# Substitutions in an antibody Fv designed against RidA

The target is the enamine deaminase RidA from Burkholderiales.

Target sequence: MQIADFPLPFSRAPYSRVMFDEDWVFVSGTIGMDYTARKLAPTVQEQTRLMLANIASYLAAADARLEHIVNYTLIIDNAEHVGAVIDTLADELPCKPTGTAMIAGIAYPGAHVEMQVIARKPAVRS

Starting Fv, numbered sequentially along each chain: VH: QVQLVQSGAEVKKPGSSVKVSCKASGGTFSEYGYSWVRQAPGQGLEWMGGIILIKDKTNYAQKFQGRVTITADESTSTAYMELSSLRSEDTAVYYCARGPSYTIYYYFEVWGQGTTVTVSS VL: QSVLTQPPSVSEAPRQRVTISCSGSSSFFTYSIANWYQQLPGKAPKLLIYYNNRRPSGVSDRFSGSKSGTSASLAISGLQSEDEADYYCAAFDFSLKSYVFGGGTQLTVL

All structures and binding effects described here are computational predictions, and none was measured experimentally.

1. The first variant combines heavy-chain Y32W with light-chain Y31F. Heavy-chain Y32, in CDR-H1, only grazes target R65, while light-chain Y31, in CDR-L1, rests against target L40, A41, P42 and L50. The variant's predicted affinity increases, and both substitutions are carried forward. W32 lies against R65, and F31 covers the target loop from K39 to P42. Elsewhere, heavy-chain I104 and Y105 pick up target R49 and S57. A broader ring may suit the arginine side chain, and phenylalanine a largely nonpolar loop, but neither effect is isolated.

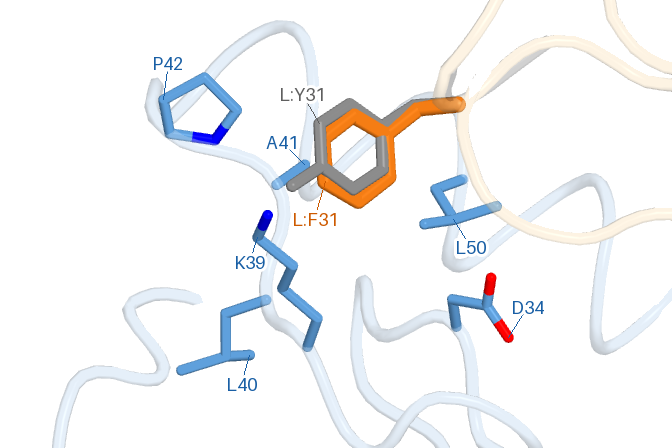
Light-chain Y31F beside target K39, L40, A41, P42 and L50, with the old side chain gray, the new one orange and target residues blue. The close-ups each come from a single predicted structure, whose polar contacts are dashed; only those that persist from model to model count as bonds in the text.

2. Heavy-chain Y102L/I104R is paired with light-chain F31V. In CDR-H3, Y102 touches target L66 and P94, while I104 contacts target R49, L52, L66 and E92 and hydrogen-bonds to E92 through its backbone. F31 covers the target's K39–P42 loop. Predicted binding is far weaker than for the best design so far. No reliable binding arrangement emerges. Removing two aromatic rings and putting a charge near leucines could each be costly.

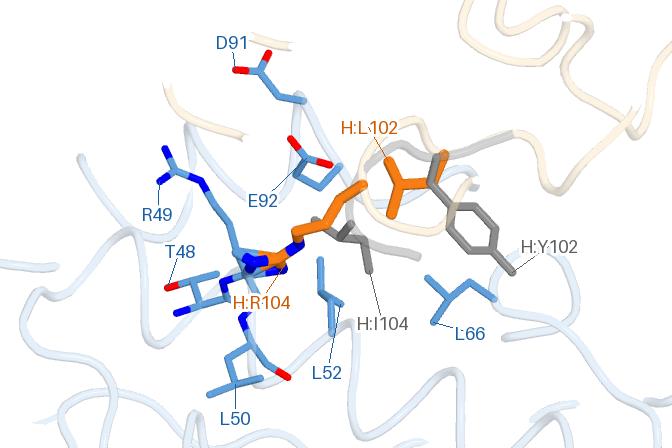
Heavy-chain I104R and Y102L near target R49, L52, L66 and E92.

3. Heavy-chain S101R accompanies light-chain Y51F. S101, in CDR-H3, brushes target P94; Y51, in CDR-L2, lies against target A53 and S57 and hydrogen-bonds to target N54. Modelled binding after these substitutions is greatly reduced. The complex cannot be placed with confidence. Phenylalanine lacks the hydroxyl that probably makes the hydrogen bond, and arginine may be too large for the serine's place, so either could be responsible.

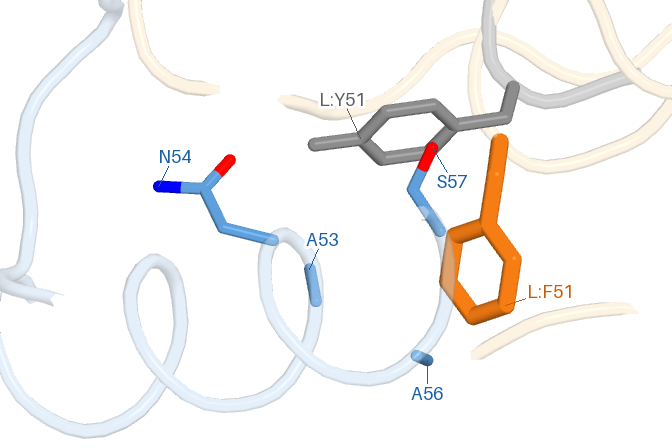
Light-chain Y51F with target A53, N54, A56 and S57.

4. Light-chain I33F enlarges a CDR-L1 residue that touches A53 in a target helix. With it in place, the binder is predicted to underperform the best design so far, and I33 is kept. The variant has no dependable docked structure. The ring may fit poorly among its present neighbors, though no contacts are available to show this.

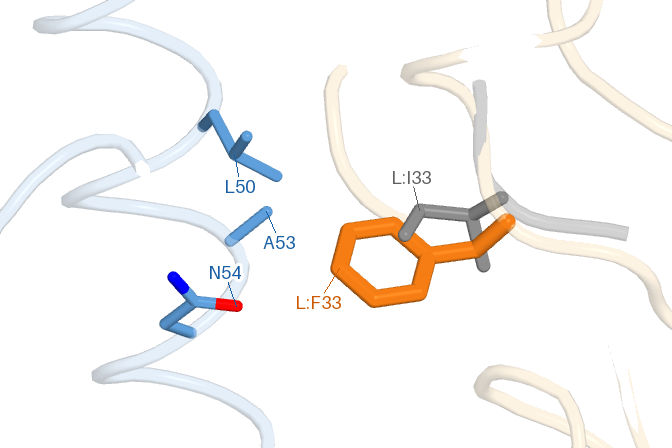
Light-chain I33F near target L50, A53 and N54.

5. Heavy-chain K55I is combined with light-chain F94Y. K55, in CDR-H2, hydrogen-bonds to the backbone of target A90 and L93, and F94, in CDR-L3, leans on target R49. The variant's computed affinity decreases sharply. Its position on the target is uncertain. Lysine can donate hydrogen bonds to backbone carbonyls exposed near the end of a helix, which an isoleucine side chain cannot do. That is a plausible cause, although the added hydroxyl at light-chain 94 may also matter.

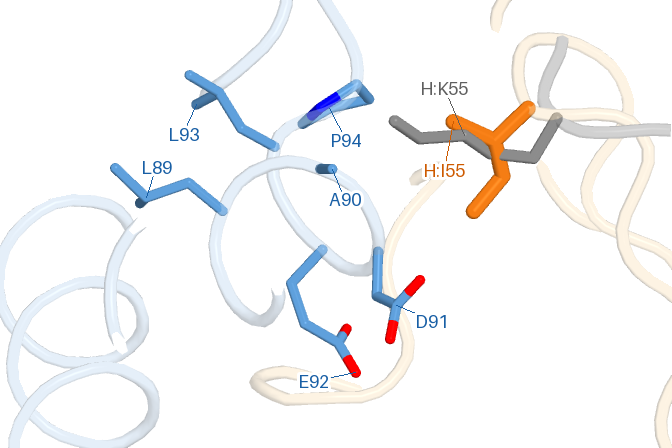
Heavy-chain K55I beside target A90, D91, E92, L93 and P94.

6. Heavy-chain Y105Q joins light-chain I33F/R54L. Y105, in CDR-H3, contacts target A56 and S57; I33 touches target A53; and R54, in CDR-L2, touches target A61. Binding is predicted to be stronger than for the best design so far, and all three substitutions are carried forward. Q105 makes no persistent target contact, F33 spans target A53 and N54, and L54 meets target A60. Light-chain Y51 gains target A56 and A60, giving up A53 and its hydrogen bond to N54. Since I33F alone was unfavorable, its effect evidently depends on context. The smaller Q105 may make room for the ring, and leucine may suit this alanine-rich helix.

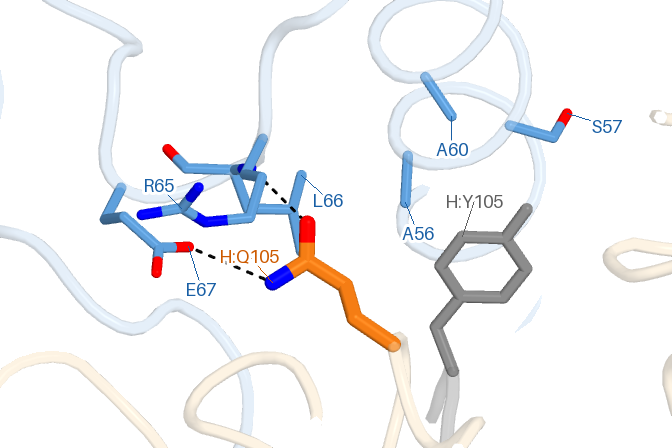
Heavy-chain Y105Q near target A56, S57, A60 and L66.

7. Heavy-chain I104G is paired with light-chain L54F. I104 nestles among target L52, A53, L66 and E92, and L54 rests on target A60. Predicted binding after this pair is much reduced. No well-defined complex results. Glycine removes the side chain from a largely hydrophobic site and loosens the loop, which probably hurts, but the bulkier F54 could contribute too.

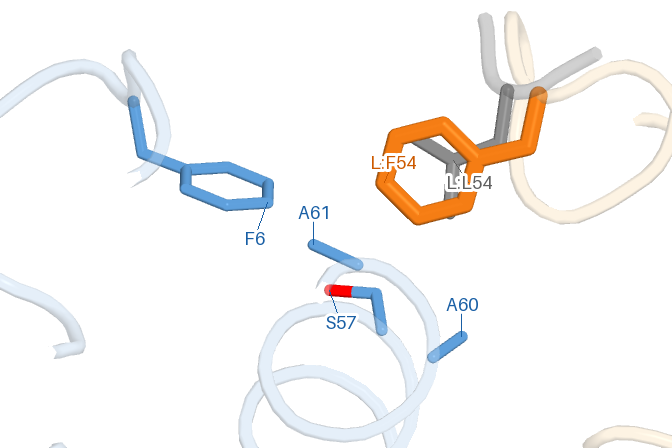
Light-chain L54F near target F6, S57, A60 and A61.

8. Heavy-chain P100W comes with light-chain Y50D. P100, in CDR-H3, lightly touches target R65, and the framework residue Y50 lightly touches target A60. The binder is predicted to fall far short of the best design so far. It docks differently, with D50 forming a salt bridge to R65 and W100 grazing target E67. The new charge pair apparently does not make up for disturbing the earlier arrangement.

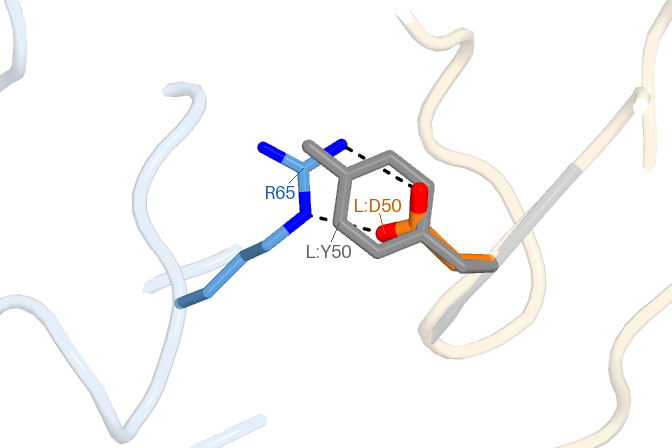
Light-chain Y50D and target R65, with the old binder laid onto the new pose.

9. This variant carries heavy-chain Y102N/Q105Y and light-chain F94L. Y102 lies against target P94, Q105 has no lasting target contact, and F94 meets target R49 and E92. Its predicted affinity decreases greatly. The docking is too uncertain to assign contacts. Two contacting rings are lost, and the restored Y105 might crowd light-chain F33, but these possibilities cannot be separated.

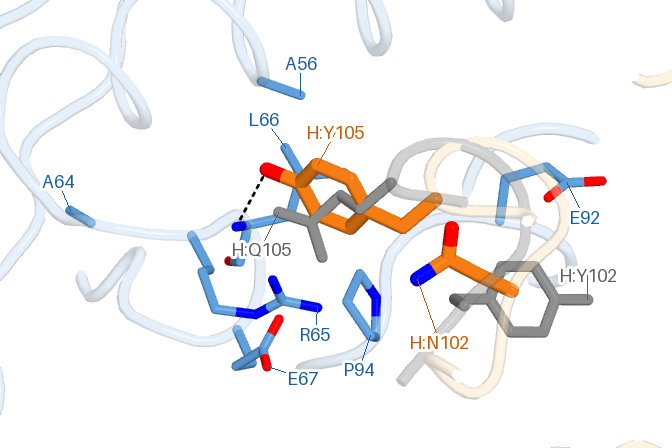
Heavy-chain Y102N and Q105Y near target A56, L66, E92 and P94.

10. Heavy-chain P100K/Y102T is combined with light-chain F31Q. P100 skims target R65, Y102 contacts target P94, and F31 sits among target D34, K39, L40, A41, P42 and L50. Modelled binding is much weaker than for the best design so far. No trustworthy placement is found. Polar side chains probably replace the two rings poorly on nonpolar surfaces, and K100 may also be repelled by R65.

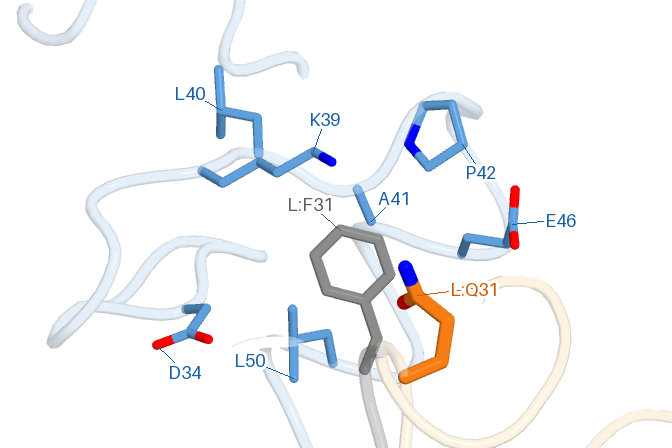
Light-chain F31Q near target D34, K39, L40, A41, P42 and L50, with the variant laid onto the earlier design's pose.

11. Heavy-chain I52A shortens a CDR-H2 residue that has no consistent contact with the target. Predicted binding after I52A is greatly improved, and the substitution is carried forward. A52 makes no steady contact either, but other heavy-chain residues gain: I54 reaches target E67, K55 lies against target P94, and Y102 hydrogen-bonds to the backbone of target L66. The benefit therefore appears indirect, perhaps because less bulk lets CDR-H2 and CDR-H3 settle closer to the target.

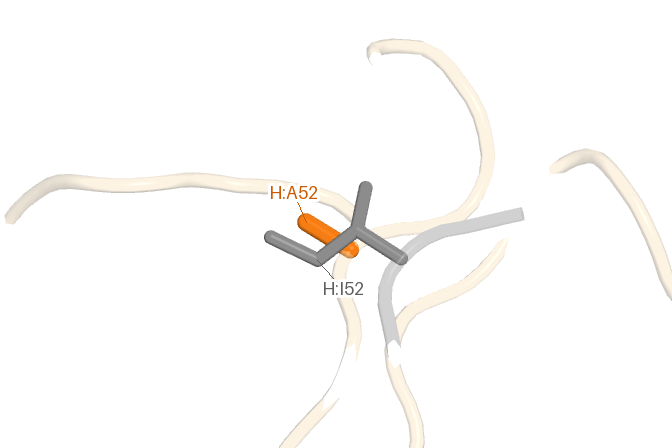
Heavy-chain I52A, with no target residue close enough to be drawn.

12. Heavy-chain P100L replaces the proline at the edge of target R65. The binder is predicted to perform far below the best design so far. L100 makes fuller contact with R65, but heavy-chain I54 loses target E67 and P94, and Y102 loses its hydrogen bond to target L66. Proline restricts the backbone, so its value probably lies in shaping CDR-H3. One closer contact can come at the expense of others.

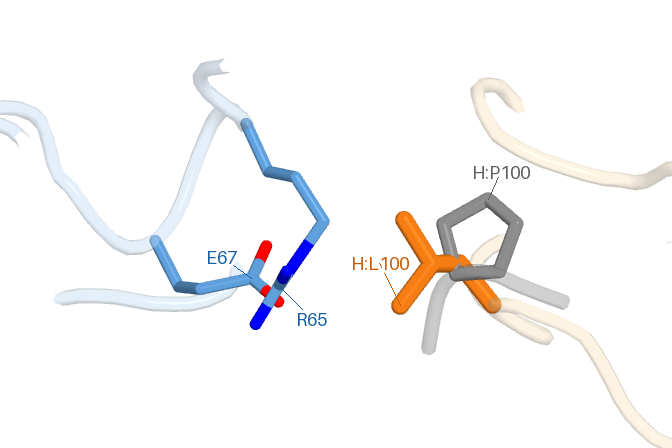
Heavy-chain P100L with target R65 and E67.

13. Heavy-chain P100Y/Y102H/T103L alters much of CDR-H3. P100 grazes target R65, Y102 contacts target A56, L66 and P94 and bonds to the L66 backbone, and T103 hydrogen-bonds to target E92. The variant's computed affinity drops steeply. Y100 rests against R65, H102 keeps P94 and bonds to the E92 backbone, and L103 hardly reaches E92. Heavy-chain Q105 takes over the bond to L66, while heavy-chain E31 loses its salt bridge to R65 and I54 loses target E67 and P94. The new bonds seem not to compensate, consistent with a loop that depends on its proline.

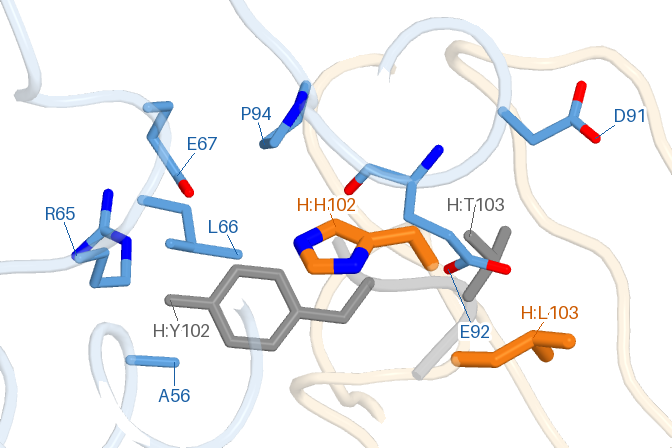
Heavy-chain Y102H and T103L near target A56, L66, E92 and P94.

14. Light-chain Y51M replaces the ring lying across target A56, S57 and A60. Binding is predicted to be far weaker than for the best design so far. M51 only brushes target A53 and A56. Light-chain Y50 loses target A60, heavy-chain K55 loses target P94, and heavy-chain Y102 loses its bond to target L66. Tyrosine's flat, rigid side chain probably braces the Fv against this helix in a way flexible methionine cannot.

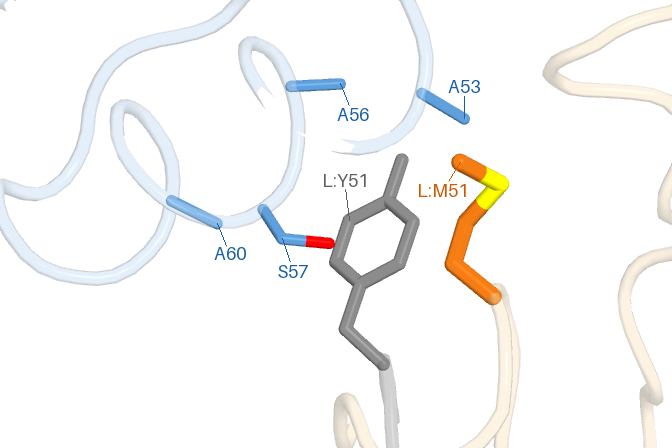
Light-chain Y51M with target A53, A56, S57 and A60.

The best design overall is variant 11, which carries heavy-chain Y32W/I52A/Y105Q and light-chain Y31F/I33F/R54L. It has a confidently modelled interface and is predicted to bind far better than the starting Fv.

Final sequence: VH: QVQLVQSGAEVKKPGSSVKVSCKASGGTFSEWGYSWVRQAPGQGLEWMGGIALIKDKTNYAQKFQGRVTITADESTSTAYMELSSLRSEDTAVYYCARGPSYTIQYYFEVWGQGTTVTVSS VL: QSVLTQPPSVSEAPRQRVTISCSGSSSFFTFSFANWYQQLPGKAPKLLIYYNNLRPSGVSDRFSGSKSGTSASLAISGLQSEDEADYYCAAFDFSLKSYVFGGGTQLTVL

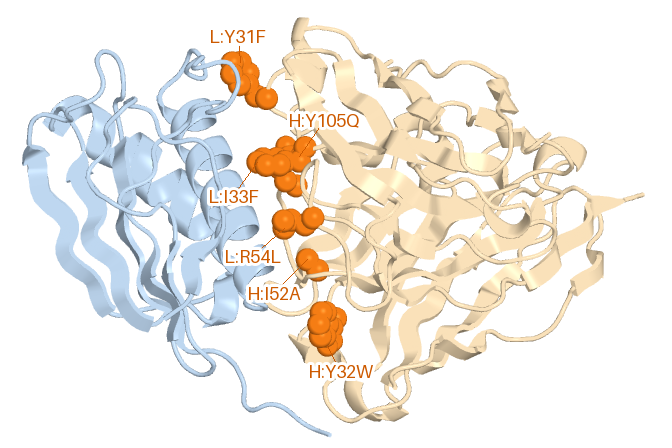
The final complex, with the target pale blue, the binder pale orange and side chains that differ from the start shown as orange spheres.

The predictions favor aromatic and aliphatic side chains along the target helix from R49 to A61: light-chain F94 at R49, F33 at A53 and N54, Y51 across A56, S57 and A60, and Y50 and L54 near A60. Light-chain F31 covers the target's K39–P42 loop, and heavy-chain I104 supplies hydrophobic bulk beside target L52 and A53.

On the adjoining surface, they favor packing combined with well-placed polar groups. Heavy-chain Y102 spans target A56, L66 and P94 and bonds to the L66 backbone. Heavy-chain K55 bonds to the backbone of target A90 and L93, T103 bonds to target E92, and I54 contacts target E67 and P94. Target R65 is met by the charge of heavy-chain E31 and the ring of W32.

The evidence from single substitutions favors a small residue at heavy-chain 52, proline at heavy-chain 100 and tyrosine at light-chain 51. It also cautions against light-chain F33 without the accompanying heavy-chain Q105 and light-chain L54. Replacing heavy-chain K55, Y102 or I104, or light-chain F31 or F94, also looks best avoided, although those positions were changed only in combinations.